A tryptophan on a helix is the most distinctive residue at this site on the target, a dehydrogenase from Paenibacillaceae (possibly one domain of it). Nearby lie a largely hydrophobic helical face and a proline-rich loop. The binder is a nanobody, numbered sequentially along its chain. All structures and binding effects here are predicted, not measured.

Target: MKHQAKNQQPELPKARNIRRTCQSELYRAIKRMKVWIPEDKVKAAEKLYFQKVAANLVWIHENRSNRQKQLEWWEAHVCDELVAILEVDRQRFADAFKDAYGG

Starting binder: QVQLVESGGGLVQSGDSLRLSCTASGRDFSLYNMGWYRQAPGKRRELVADILPFDVTNYADSVKGRFTISRDNTKDTVYLQMNSLKPEDTAVYYCNADRGPGAPGYWGKGTQVTVSS

Folding the sequences together gives this model.
Amino acid sequence: MKHQAKNQQPELPKARNIRRTCQSELYRAIKRMKVWIPEDKVKAAEKLYFQKVAANLVWIHENRSNRQKQLEWWEAHVCDELVAILEVDRQRFADAFKDAYGG
Amino acid sequence: QVQLVESGGGLVQSGDSLRLSCTASGRDFSLYNMGWYRQAPGKRRELVADILPFDVTNYADSVKGRFTISRDNTKDTVYLQMNSLKPEDTAVYYCNADRGPGAPGYWGKGTQVTVSS
Repeated sequence: MKHQAKNQQPELPKARNIRRTCQSELYRAIKRMKVWIPEDKVKAAEKLYFQKVAANLVWIHENRSNRQKQLEWWEAHVCDELVAILEVDRQRFADAFKDAYGG
Repeated sequence: QVQLVESGGGLVQSGDSLRLSCTASGRDFSLYNMGWYRQAPGKRRELVADILPFDVTNYADSVKGRFTISRDNTKDTVYLQMNSLKPEDTAVYYCNADRGPGAPGYWGKGTQVTVSS
């Protein structure tokens, strides 16, 4: 891999890695809620979440060491749209997501 | 600081095509969300199309199948190919760039597109 020492700019994650992370985070939150959700809604939510992360890629990467700040961003900008697609209780979903995100 | 310059607008007939270009002064444009918005007289500015990192694209329902957004990161340029133009596409088209919270978004000055019947 060619060295890019000037500017000290870190490498951004690849699309594949981001998709896997979004899928895993949603799966863990849904599992904690112990509700069944149709697969088409889960797939739509995964797509939306990936798009939100892609749209904020640099900010998320710059804040990758600050989980609390990332959760605040997620709750402010992502949570409601996921709830609309999944058709779940907002507070239960947000709590489940935050609980799963830490661990 | 990013400056955006739109070009390619003009007066055309219904059914014609136009290609809008938006060139950014600056840097790492592959990392920006680039979008085209339009505003017709007396109407609110609306999203027409955007392209996110990893070339994720979104379109307004009114333009799906007729308009295509793309970008060339080697030229720091985003394009809007507008086919099968209709009089209701008449508007000032604005280029937008942003990359999420904690960084400013940028707007171009706009380019007029007029579609006559």

At the start, the binder's CDR1 meets target L12, A55 and V58, its CDR2 spans target residues from K14 to L57, and its CDR3 reaches target V58 and W59. Each candidate edits the binder and is compared with the best design so far, the incumbent.

The first candidate carries L52F and G100R. In CDR2, L52 rests on target Q51 and A55; in CDR3, G100 grazes target A55 and N56. Predicted verdict: a large loss. No reliable pose emerges, and the starting design stays. Either larger side chain could be crowding the helix.

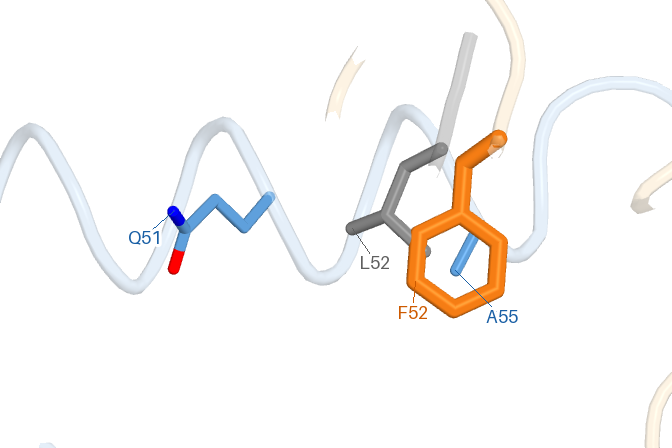
L52F beside target Q51 and A55, with the old side chain gray, the new one orange and target residues blue. Here and below, any dashes link polar atoms that lie close in one sampled model; a bond that most other predictions lack is treated as absent in the text.

Next come S30R, L52F and P101Y. S30 in CDR1 has no steady contact, L52 lies on target Q51 and A55, and P101 in CDR3 touches target W59 and hydrogen-bonds to it through the backbone. Predicted outcome: the edits stabilize the complex, and all three are carried forward. Y101 packs against target W59, W73 and H77, and its backbone bond now goes to target N56. R30 brushes target Q9 and P10, F52 sits on target A55, and binder P53 eases off target A54. Tyrosine meeting an aromatic cluster is a plausible source of the gain, though it is not isolated. Since F52 is tolerated here, G100R becomes the likelier cause of the earlier loss.

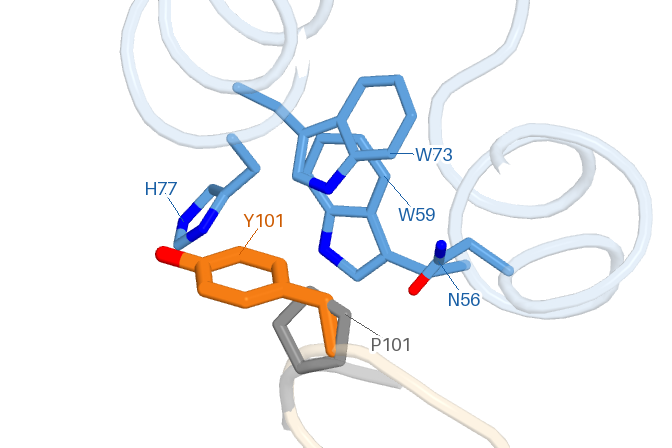
P101Y with target N56, W59, W73 and H77.

D28Y and N33V both alter CDR1. D28 skims target Q9, while N33 rests on target A55 and hydrogen-bonds to its backbone. Predicted binding verdict: much worsened. The pose shifts: Y28 lands on target P10, V58 and H61, and neighbouring CDR1 residues gain contacts, but binder V56 leaves target F50 and Q51. V33 still touches A55, yet its side chain cannot hydrogen-bond, which may remove an anchor.

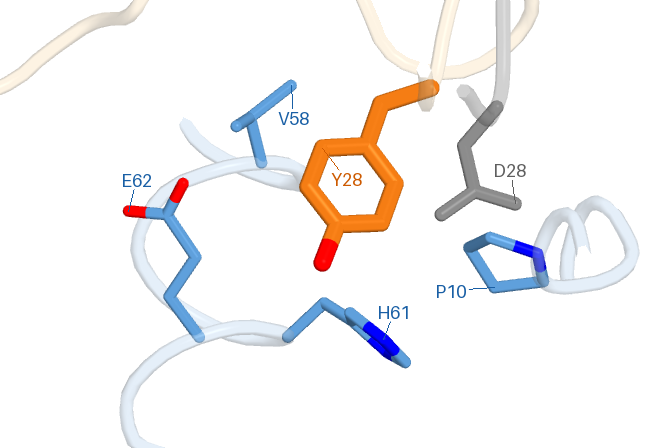
D28Y with target P10, V58, H61 and E62, the old binder laid onto the new pose.

The next candidate pairs P53F with A103G. P53 in CDR2 only grazes target A54 and L57, and A103 in CDR3 has no steady contact. Computed against the incumbent, the outcome is positive for binding, and both edits are kept. F53 covers target L12, A54, L57 and V58, and binder F54 picks up target K14, F50 and A54. G103 remains out of contact. The new ring probably fills a hydrophobic space between loop and helix that proline leaves open, although an indirect contribution from glycine is possible.

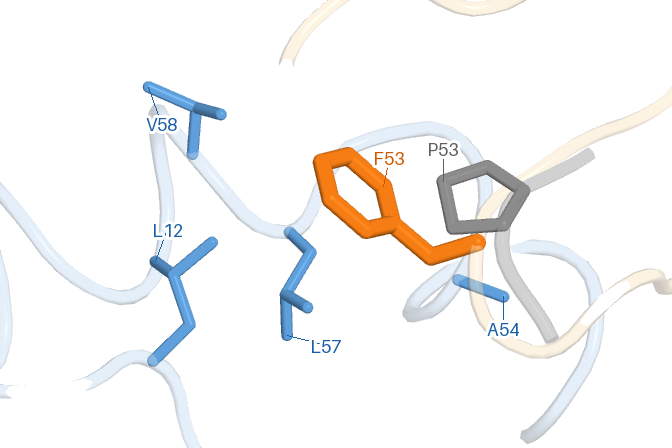
P53F with target L12, A54, L57 and V58.

L31I and Y101L follow. L31 in CDR1 lightly touches target L12 and V58, and Y101 lies against the target's aromatic cluster. If these edits go ahead, the incumbent is predicted to remain much the better binder. I31 packs on target V58, and L101 keeps all of tyrosine's partners and the backbone bond. The contacts do not explain the loss; leucine may fit the rings less well than a flat side chain does.

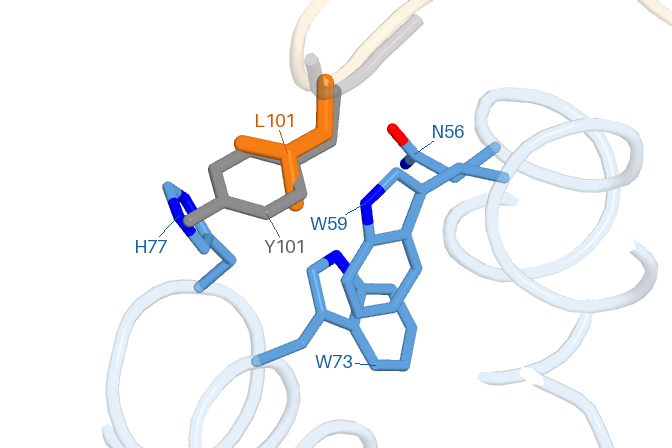
Y101L with target N56, W59, W73 and H77.

F52W and F54Y enlarge two CDR2 rings. F52 covers target A54 and A55, and F54 sits among target K14, A15, I18, F50, A54 and L57. Predicted verdict: a loss. W52 touches target Q51 and A55, while Y54 keeps the old partners and adds a hydrogen bond to the backbone of target P13. That bond may not repay the cost of burying a hydroxyl, or tryptophan may be too bulky.

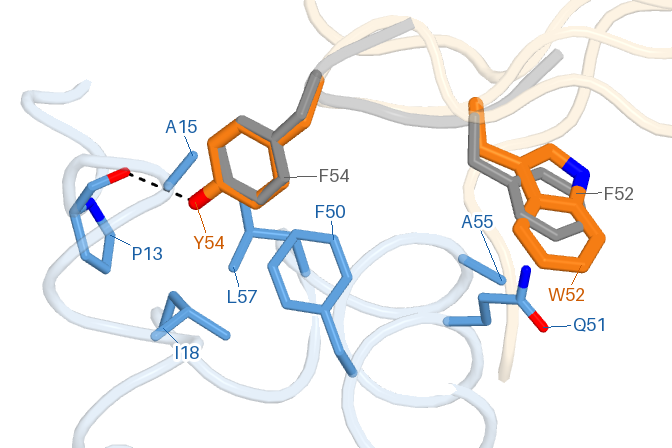
F54Y and F52W with target P13, A15, I18, F50, Q51, A55 and L57.

D98N stands alone, at a CDR3 residue with no steady target contact. Computed outcome: it stabilizes the complex and joins the incumbent. N98 makes no steady contact either, so direct packing offers no explanation. Removing the negative charge might alter the loop's shape or electrostatics.

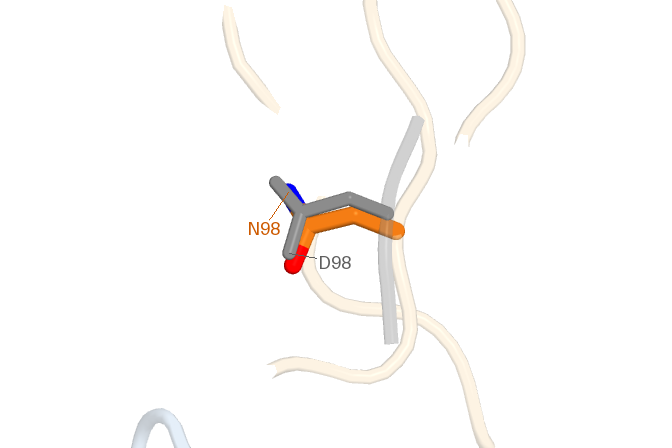
D98N, with no target residue close enough to be drawn.

F53I comes with R99Y. F53 spans target L12, A54, L57 and V58, and R99 in CDR3 skims target A55, V58 and E62. Predicted binding verdict: sharply worsened. I53 holds only A54 and L57, and Y99 loses touch with E62. Binder F54 also leaves target F50, and binder V56 leaves target A54. Shorter reach at position 53 and the loss of a positive charge near glutamate could both contribute.

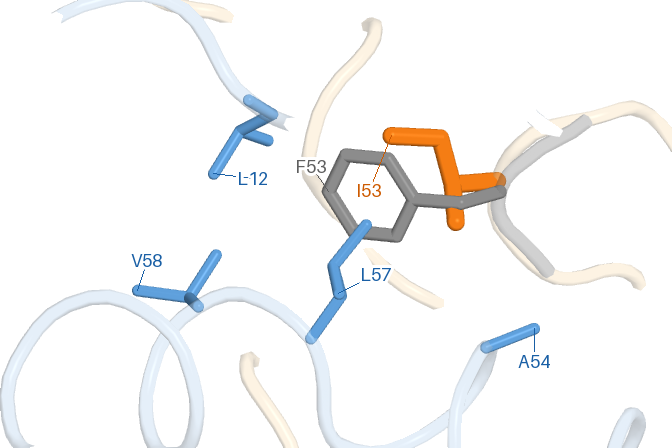
F53I with target L12, A54, L57 and V58.

F53Y and F54W edit the adjacent rings that share target A54 and L57. Computed against the incumbent, the outcome is strongly negative for binding. Y53 retains target L12 and L57 but loses A54 and V58. W54 adds target P13 to its partners, while binder V56 slips off target Q51. The space may be too tight for the larger pair, or too nonpolar for the hydroxyl.

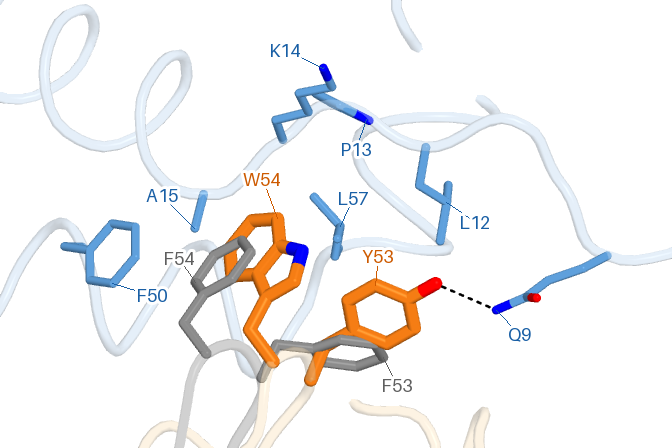
F54W and F53Y with target Q9, L12, P13, K14, A15, F50 and L57.

The next edits are V56M, R99P and Y101P. V56 in CDR2 rests on target F50, Q51 and A54, R99 skims the helix, and Y101 meets target W59, W73 and H77. With these edits, the incumbent is expected to be far the better binder. The candidate has no dependable pose. Two prolines could distort CDR3 while removing its aromatic ring, and methionine's share is unknown.

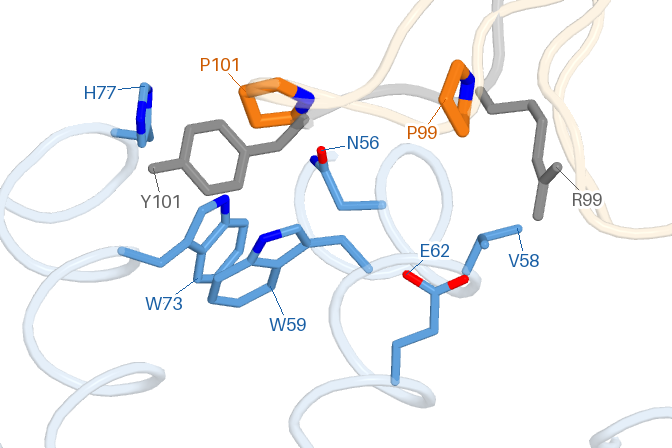
Y101P and R99P with target N56, V58, W59, E62, W73 and H77.

F53S alone replaces the ring that touches target L12, A54, L57 and V58. Predicted verdict: a loss. S53 hydrogen-bonds to the backbone of target A54 and still touches A54 and L57, but it misses L12 and V58. This isolated edit suggests that hydrophobic coverage is worth more here than an added polar bond.

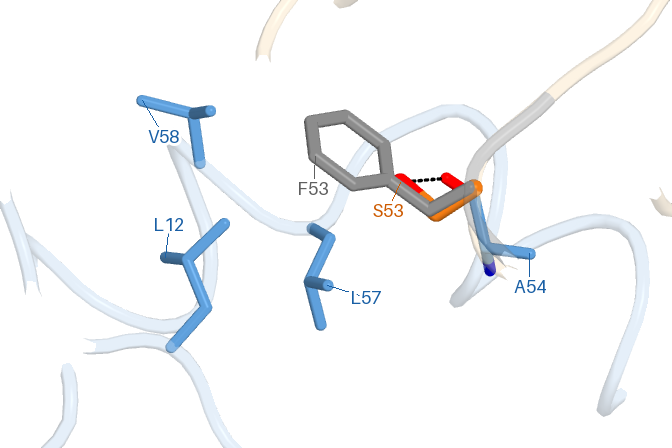
F53S with target L12, A54, L57 and V58.

D28R reverses the charge of a residue that grazes target Q9. Predicted outcome: the complex is about as stable as before, and the incumbent stays. R28 only brushes target Q8, Q9 and P10. At this edge of the interface, charge seems to matter little.

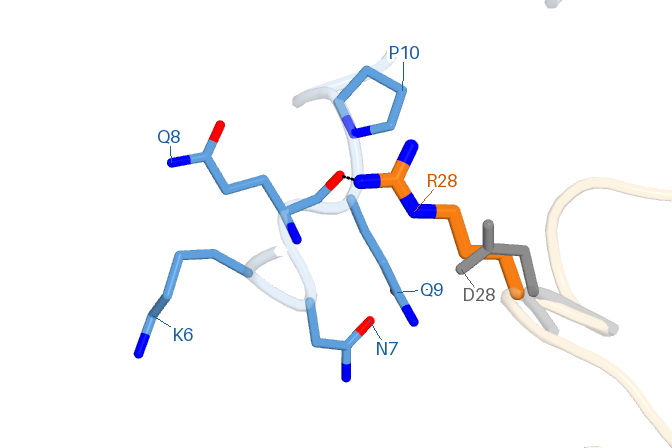
D28R with target K6, N7, Q8, Q9 and P10.

D28L, F53I and F54I arrive together. D28 skims target Q9, and the two phenylalanines cover the hydrophobic face between the target's loop and helix. Predicted binding verdict: worsened. L28 still only skims Q9, I53 keeps target L12 and L57, and I54 keeps target A15 and A54. Binder N58 gains a hydrogen bond to target Q51, but binder N33 and V56 lose packing. The isoleucines probably underfill the space the rings occupied.

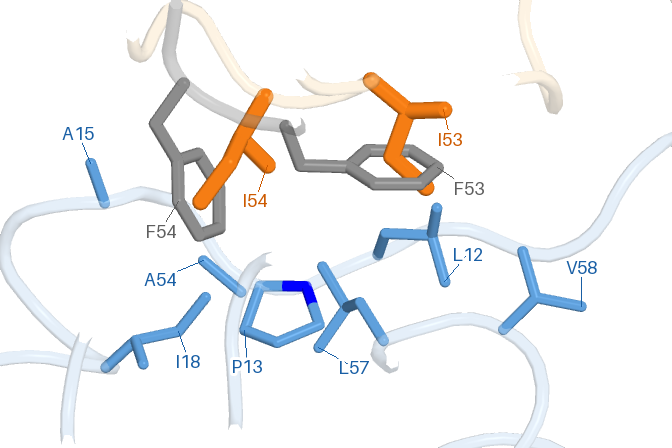
F54I and F53I with target L12, P13, A15, I18, A54, L57 and V58.

F53L, F54I and V56I edit the CDR2 trio that runs from target L12 to F50 and Q51. Computed against the incumbent, the outcome is negative for binding. L53 makes only glancing contacts, I54 touches target A15 and L57, and I56 touches target A15 and F50. Binder N58 again bonds to target Q51 as binder N33 loses packing on target A55. Hydrophobicity alone appears not to replace the rings' breadth.

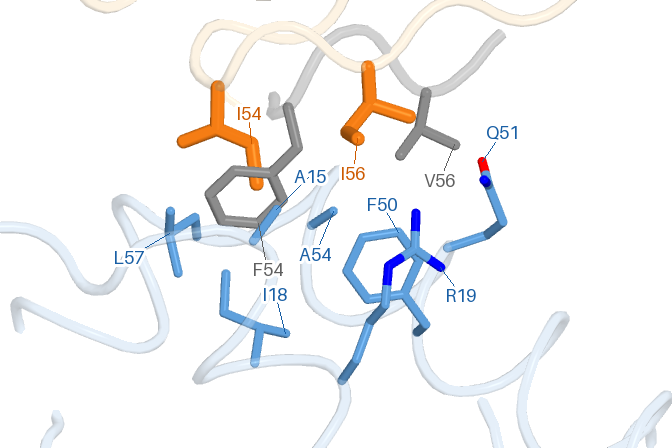
F54I and V56I with target A15, I18, R19, F50, Q51, A54 and L57.

F52L and Y101P restore two starting residues. F52 lies on target A54 and A55, and Y101 on the target's aromatic cluster. If both go ahead, the incumbent is predicted to bind far better than the candidate. L52 keeps only A55. P101 touches target N56 and H77, but loses W59, W73 and the backbone bond, and binder V56 leaves target F50 and A54. The rings seem to matter, individually or as a pair.

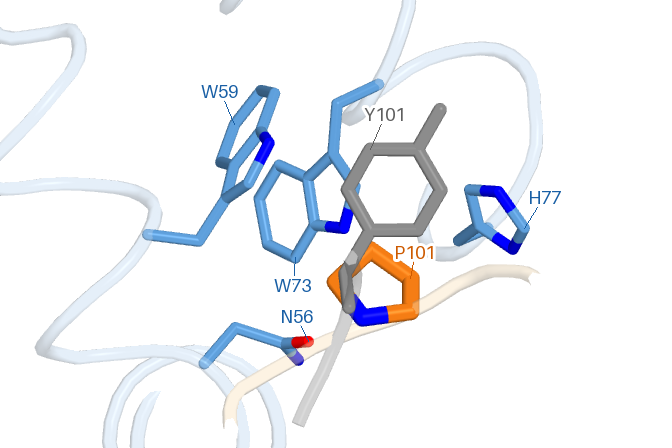
Y101P with target N56, W59, W73 and H77.

G100N and Y101F edit neighbours in CDR3. G100 grazes target A55 and N56, and Y101 packs on target W59, W73 and H77. Predicted verdict: a large loss. N100 now takes W59, while F101 keeps the backbone bond and packs on target N56, W73 and H77. As with G100R, the loop may need glycine's small size or flexibility, though the missing tyrosine hydroxyl could also count.

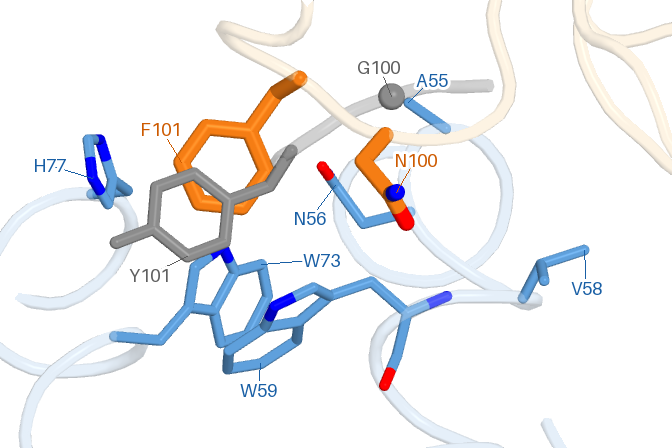
Y101F and G100N with target A55, N56, V58, W59, W73 and H77.

N33D changes the residue that packs on target A55 and bonds to its backbone. Predicted outcome: it strongly destabilizes the complex. No trustworthy pose remains. Asparagine probably donates its hydrogen bond to a backbone carbonyl, which aspartate, like valine, cannot do. Aspartate would also bring a charge against that oxygen.

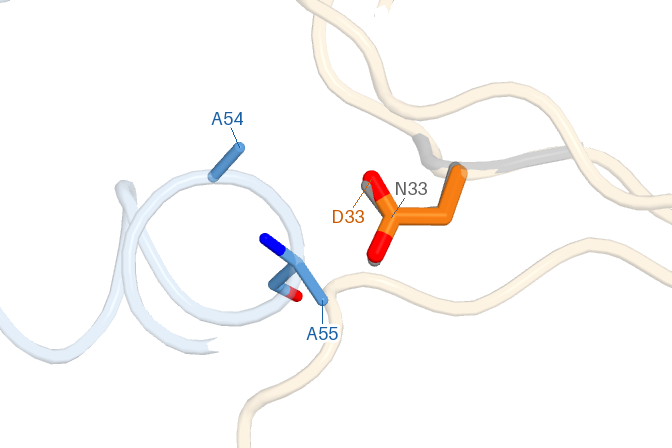
N33D with target A54 and A55, the variant laid onto the earlier design's pose.

F54V shrinks the ring seated among target K14, A15, I18, F50, A54 and L57. Predicted binding verdict: greatly worsened. V54 makes only faint contacts, and binder N33, F53 and V56 each lose some packing, despite a new bond from binder N58 to target Q51. The ring appears both to fill this pocket and to seat its neighbours.

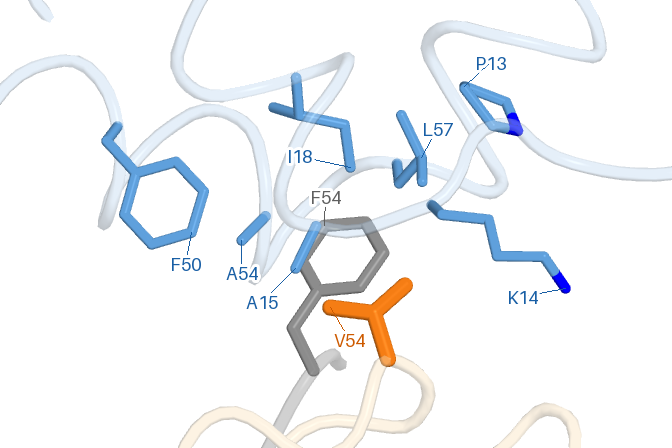
F54V with target P13, K14, A15, I18, F50, A54 and L57.

The overall best is the incumbent carrying S30R, L52F, P53F, D98N, P101Y and A103G. It is predicted to bind far better than the start, with a confidently modelled interface.

Final binder: QVQLVESGGGLVQSGDSLRLSCTASGRDFRLYNMGWYRQAPGKRRELVADIFFFDVTNYADSVKGRFTISRDNTKDTVYLQMNSLKPEDTAVYYCNANRGYGGPGYWGKGTQVTVSS

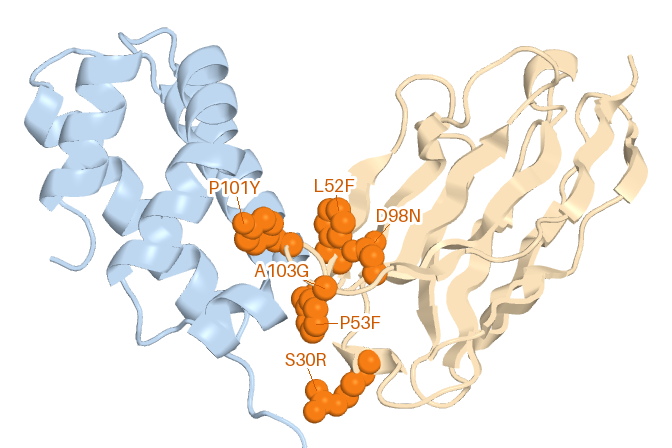
The final complex, with the target pale blue, the binder pale orange and the side chains that differ from the start as orange spheres.

For this target, the predictions favor a run of phenylalanines in the binder's CDR2: F52 over target A54 and A55, F53 bridging target L12 and the helix, and F54 in the pocket around target A15, I18, F50 and L57. Binder V56 extends that surface to target Q51, and binder L31 rests on target P10. They also favor N33 as a neutral hydrogen-bond donor to target A55, and Y101 against target W59, W73 and H77, with glycine before it and asparagine rather than aspartate at 98. The cases for F52, G100 and Y101 rest on combined edits.

The predictions argue against small side chains at binder positions 53 and 54, a charge at 33 and, less certainly, larger or more polar CDR2 rings and prolines at 99 and 101. An extra hydrogen bond does not appear to make up for lost hydrophobic packing.